Mutations in a minibinder against a Clostridium PTS subunit IIA

The binder covered a largely helical surface of PTS lactose/cellobiose transporter subunit IIA from Clostridium, where nonpolar side chains lay among polar and charged ones. All structures and effects on binding are computed predictions, and none of the binders was made or assayed.

Target sequence: MNEELIVMDIIVSAGEAKGYLYEALSKAKEGKFEEVDALFEKAEEALGRAHDIQTSLITREANGEKLNVSILFVHSQDHLMTCMSEKNLIREIIEMRRERQA

Starting binder sequence: SDAFLSPELREHLRRIAEENLFEKFRPFYEAIARREGLDPDEFFERMRELYEILADETIDEILAAFIDQ

The 69-residue binder met this surface with three helices. Helix 1 lay against target N88, L89 and E92, helix 2 ran from target M81 and M84 toward F73 and V69, and helix 3 reached target Y22, L25 and I93. Each mutant was built on and compared with the current lead, initially the starting design. All mutations refer to the binder.

K24E, in helix 2, left the ranking about the same. The lysine had packed against target M84, whereas the shorter glutamate only grazed M84 and H51. That packing appeared dispensable, and the mutation was not kept.

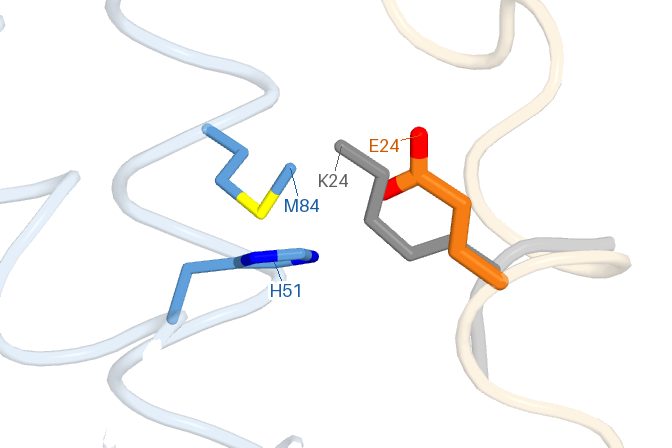
K24E beside target H51 and M84, with the old side chain in gray, the new one in orange and target residues in blue. The close-ups each come from a single predicted structure, whose polar contacts are dashed; the description keeps to bonds found in a majority of the models.

A17H+E19K+L21I+Y51Q came out behind in the prediction. In the lead, binder A17 sat against target S85 and L89, L21 rested on target M81 and M84, and Y51 hydrogen-bonded to target D78. Histidine may have crowded the space that alanine fitted, but the mutant had no reliable pose from which to judge.

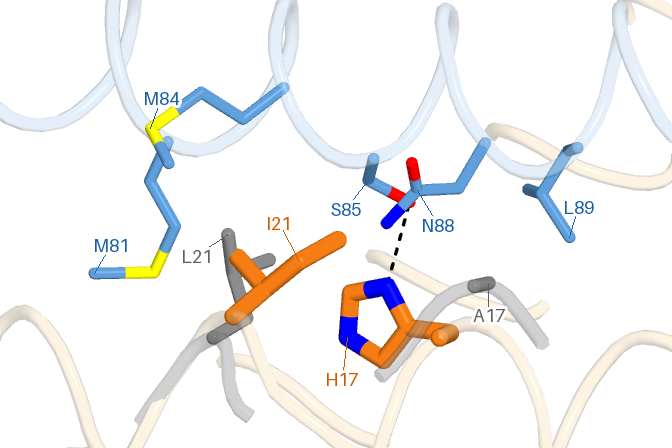
L21I and A17H with target M81, M84, S85, N88 and L89.

L13V+I59L+A65W was predicted to destabilize the complex greatly. Binder L13 and I59 had both touched target L89, and the backbone of A65 had hydrogen-bonded to target K29. Altered packing on L89 or the bulk of tryptophan could have been responsible, though the binder could not be placed with confidence.

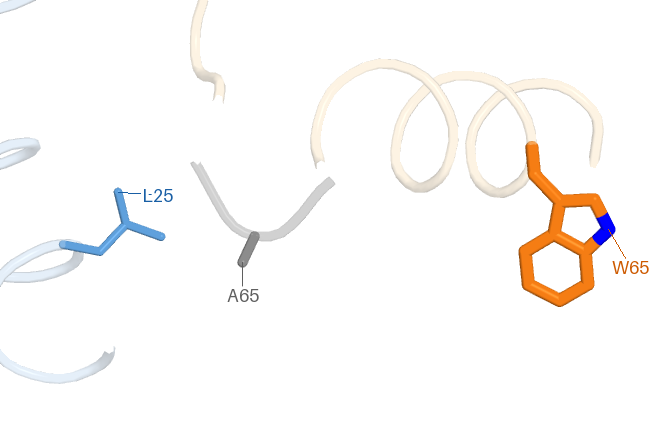
A65W near target L25, with the mutant laid onto the earlier design's pose.

A31M, in helix 2, was predicted to boost binding greatly. The alanine had scarcely reached target E61, while methionine packed against target I58, E61 and F73. Its long, flexible, nonpolar side chain probably filled space that a methyl group had left open. This mutant became the current lead.

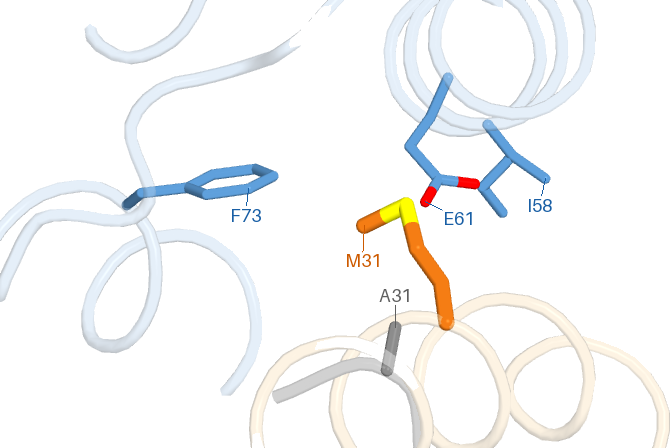
A31M with target I58, E61 and F73.

With A3I, the prediction was essentially unchanged. Neither residue at this position in the N-terminal loop made lasting contact with the target, so the added nonpolar surface had no apparent partner. The lead stood.

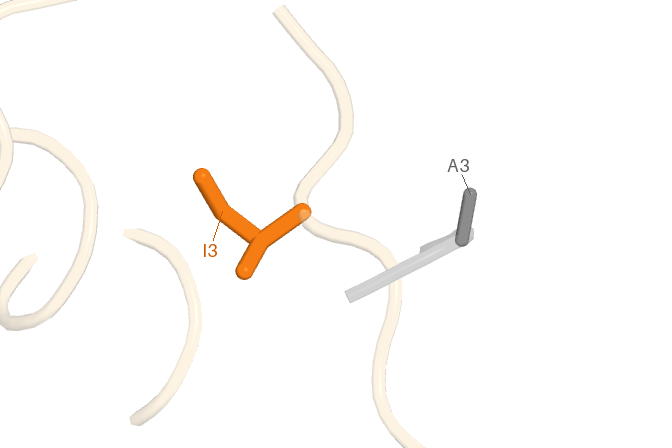
A3I, with the old binder laid onto the new pose and no target residue near enough to draw.

F4Y also ranked level with the lead and was not adopted. Tyrosine added a hydroxyl in the same loop but, like phenylalanine, had no persistent contact with the target.

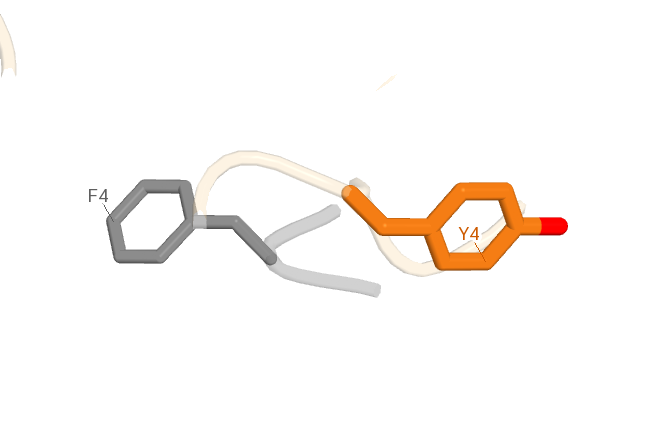
F4Y, with no target residue close enough to show.

Under F28H, the modelled interface deteriorated sharply. The phenylalanine in helix 2 had packed on target F73 and Q77. Histidine hydrogen-bonded to target Q54 and Q77 and touched target I58, but lost F73. The new polar bonds apparently could not make up for a nonpolar ring lying against an aromatic partner.

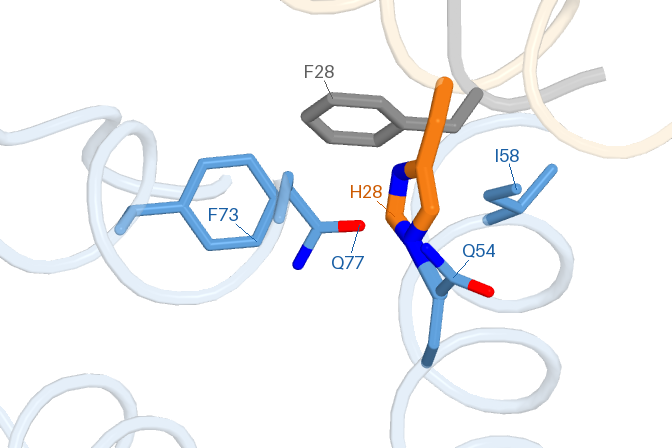
F28H with target Q54, I58, F73 and Q77.

E19K+Y29L+F66A+D68M ranked far lower and yielded no dependable pose. Binder F66 had covered target L25, K29, I93 and R97, and Y29 had touched target M81. Removing both rings plausibly left large gaps, although their effects could not be separated from those of the two loop mutations.

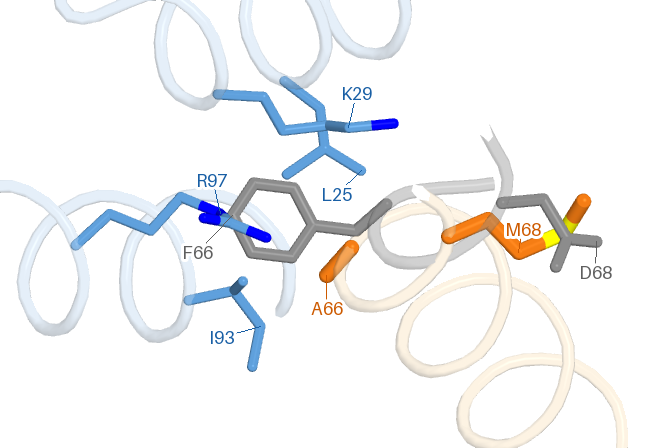
F66A and D68M with target L25, K29, I93 and R97.

I16Y+F28K+T58F was predicted to diminish binding severely. Binder I16 and T58 had flanked target L89, and both became bulky aromatics, while a charged lysine replaced the ring that had met target F73. Losing that ring was a likely contributor, given F28H, but the pose was too uncertain to confirm it.

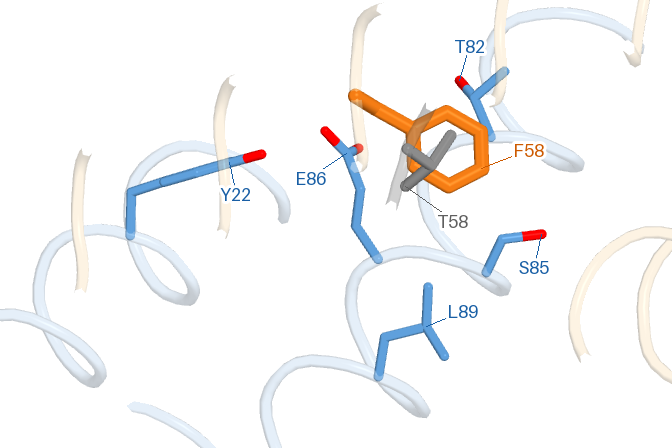
T58F with target Y22, T82, S85, E86 and L89.

F4Y+L21V+R35Q+L54K came out ahead in the prediction, and all four mutations were carried forward. Valine kept the packing of binder L21 on target M81 and M84. Glutamine at 35 only brushed target V69, on which arginine had packed, and lysine at 54 came just within reach of target T82. F4Y had been neutral alone, which pointed to the other mutations, but their contacts offered no clear explanation.

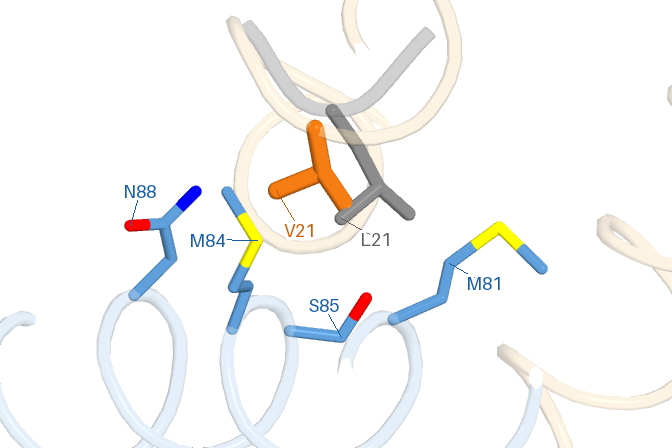
L21V with target M81, M84, S85 and N88.

E19Q+P27R+D68R made no appreciable difference to predicted binding and was set aside. Position 19 kept its backbone hydrogen bond to target N88, and arginine at 27 packed on target I58 as proline had. Arginine at 68 gained a backbone hydrogen bond to target K29. Such main-chain bonds need no particular side chain, which may partly explain the tolerance.

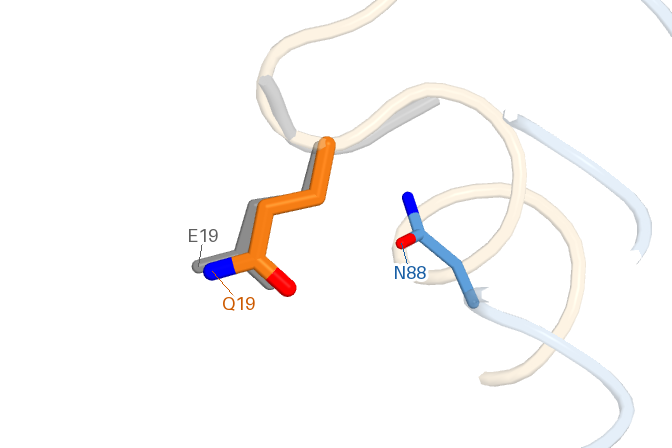
E19Q beside target N88.

With H12R+T58I+A65R, the modelled interface improved. Arginine at 12 formed a salt bridge with target E92, where histidine had made a hydrogen bond. Isoleucine at 58 extended the threonine's packing from target L89 to T82 and E86, while arginine at 65 preserved the contacts with target Y22 and K29. An unfavorable approach between binder E61 and target E86 also disappeared. Better charge pairing and wider packing may both have helped, and the three mutations entered the current lead together.

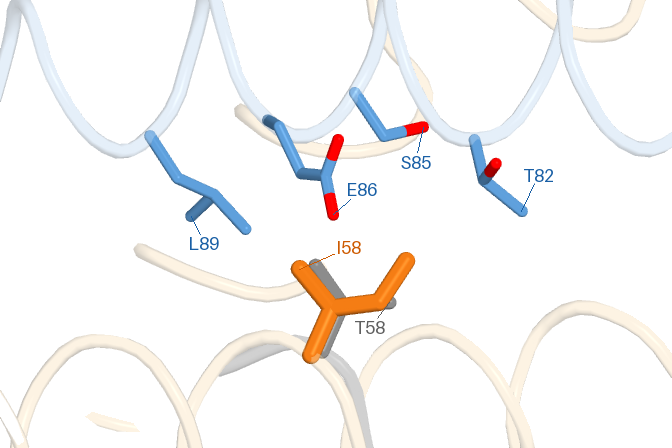
T58I with target T82, S85, E86 and L89.

I16Y, in helix 1, ranked neither higher nor lower and was not retained. Tyrosine hydrogen-bonded to target E92 but gave up the isoleucine's packing on target L89 and its backbone bond to N88. The salt bridge from binder R12 was lost too, so the gains and losses seemed to cancel.

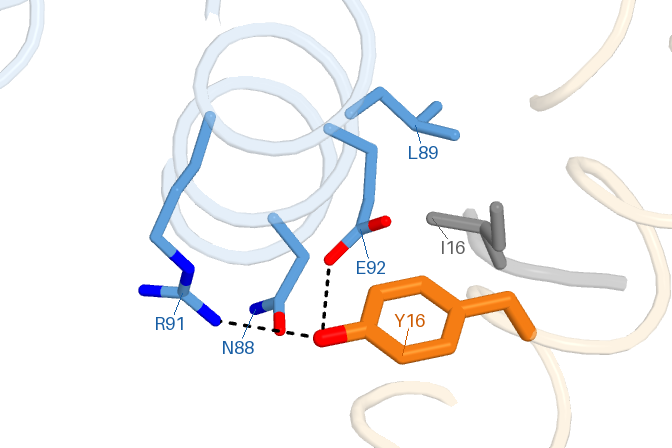
I16Y with target N88, L89, R91 and E92.

I16R+I32F+I58Y+F66V fell far behind in the prediction. Arginine at 16 took over the salt bridge to target E92 from binder R12 and lost target N88 and L89. Phenylalanine at 32 added target V74, and tyrosine at 58 traded target T82 for S85. Valine at 66 still touched target L25 and I93 but no longer reached A28, K29 or R97. That shrunken footprint was a plausible cause, though not an isolated one.

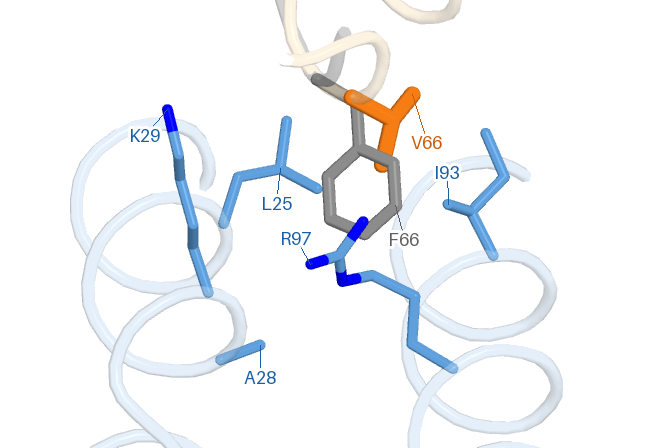
F66V with target L25, A28, K29, I93 and R97.

D2N+F28L+I62V was predicted to destabilize the complex. Neutral asparagine at 2 lost the aspartate's salt bridge with target R100. Leucine at 28 held target F73 and Q77 but not V74, and valine at 62 fell short of target L25 and L89. Each mutation removed an interaction, so any of them could have contributed.

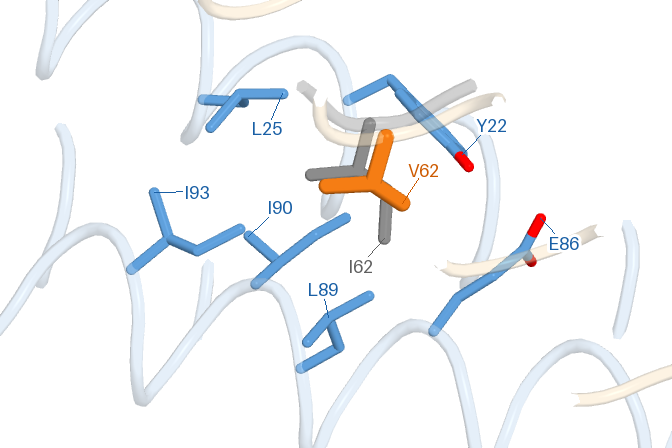
I62V with target Y22, L25, E86, L89, I90 and I93.

R34Q+F66Y+Q69E ranked much lower. Glutamine at 34 gave up the arginine's salt bridge with target E61, while position 69 stayed at the fringe of target K29. Tyrosine at 66 hydrogen-bonded to target R97 and kept most of the phenylalanine's packing, but lost target A28. The broken charge pair or a hydroxyl in a largely nonpolar site may have outweighed the new bond.

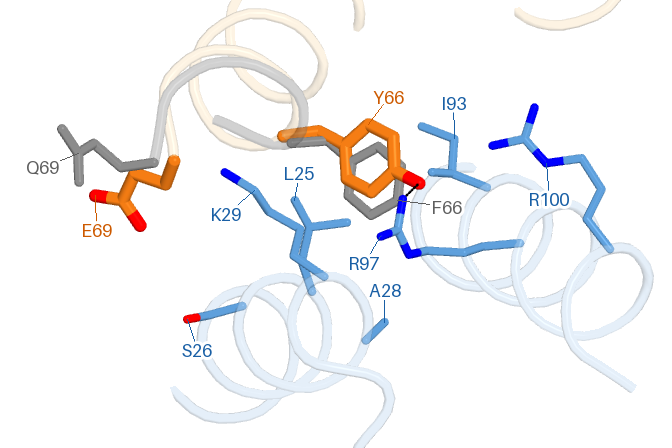
F66Y and Q69E with target L25, S26, A28, K29, I93, R97 and R100.

For L13F+A17G+E61Q+R65H, the modelled interface deteriorated markedly. Phenylalanine at 13 spread from target L89 onto E92 and I93, but glycine at 17 lost the alanine's contacts with target S85 and L89, and binder I16 let go of target N88 and L89. Glutamine at 61 stayed peripheral, and histidine at 65 exchanged the backbone bond to target K29 for a hydrogen bond to S26. A larger residue at 13 and a flexible glycine at 17 may together have unseated helix 1.

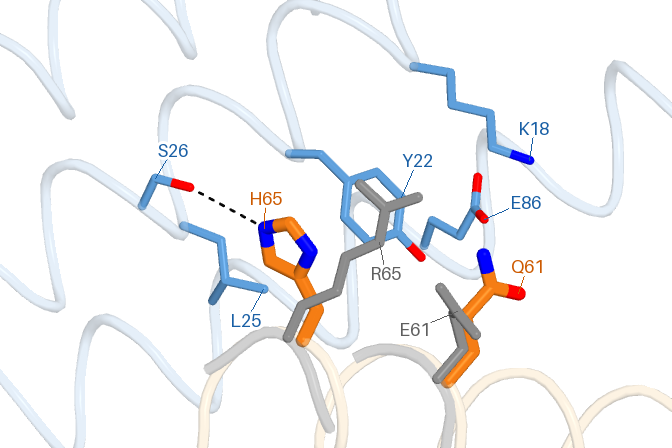
R65H and E61Q with target K18, Y22, L25, S26 and E86.

F28M+I59Y+Q69G was predicted to diminish binding strongly. Methionine at 28 kept target F73 and Q77 and gained target Q54 and I58, but lost V74. Tyrosine at 59 touched target L89 as isoleucine had, yet binder I16 and A17 both lost that leucine, and position 69 remained marginal. The tyrosine may have crowded helix 1, or methionine may have been a poor substitute for a flat, rigid ring.

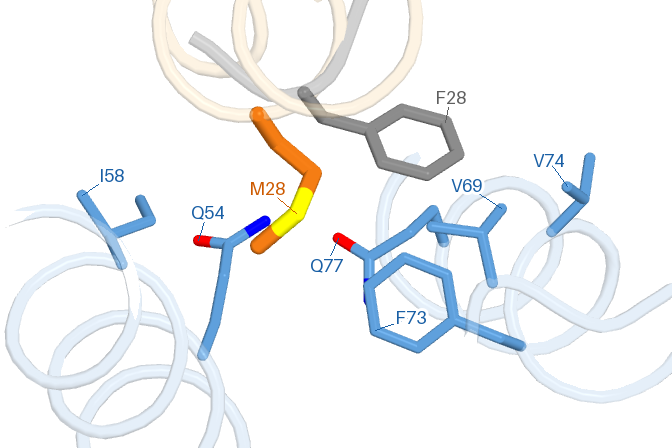
F28M with target Q54, I58, V69, F73, V74 and Q77.

The best design overall was the lead carrying F4Y+H12R+L21V+A31M+R35Q+L54K+T58I+A65R. It ranked far higher than the starting design, and its interface was predicted with confidence.

Final binder sequence: SDAYLSPELRERLRRIAEENVFEKFRPFYEMIARQEGLDPDEFFERMRELYEIKADEIIDEILARFIDQ

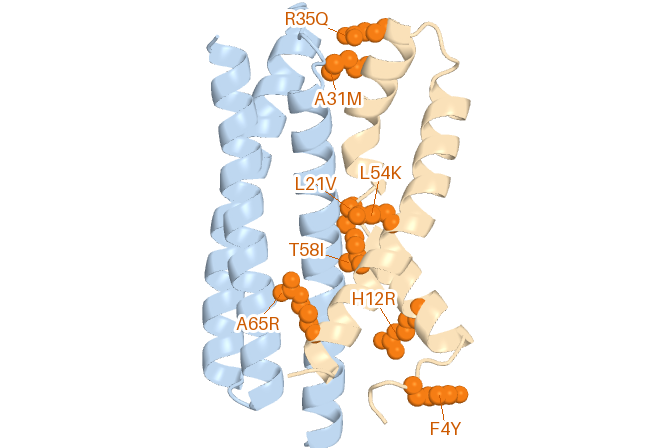
The whole final complex, with the target in pale blue, the binder in pale orange and the side chains that differ from the start as orange spheres.

The predictions favored close nonpolar packing along this surface. The clearest evidence came from single mutations near target F73, which supported a long nonpolar side chain, methionine, at binder position 31 and phenylalanine over histidine at 28. Binder F25, never varied, covered target L80, M81 and M84. Target L89 was surrounded by aliphatic residues at binder positions 13, 16, 58, 59 and 62 and a small alanine at 17, while binder F66 spanned target L25, A28 and I93. Around these patches, the favored design paired binder R12 with target E92, R34 with target E61 and D2 with target R100, although the evidence for these pairs and for most of the packing came from combined mutations.

The predictions argued against replacing F28 or F66, and against combinations that shortened I62, changed A17 or neutralized D2 or R34. New hydrogen bonds gained at the cost of packing brought no predicted benefit, nor did single mutations at positions 3 and 4, which lay away from the target.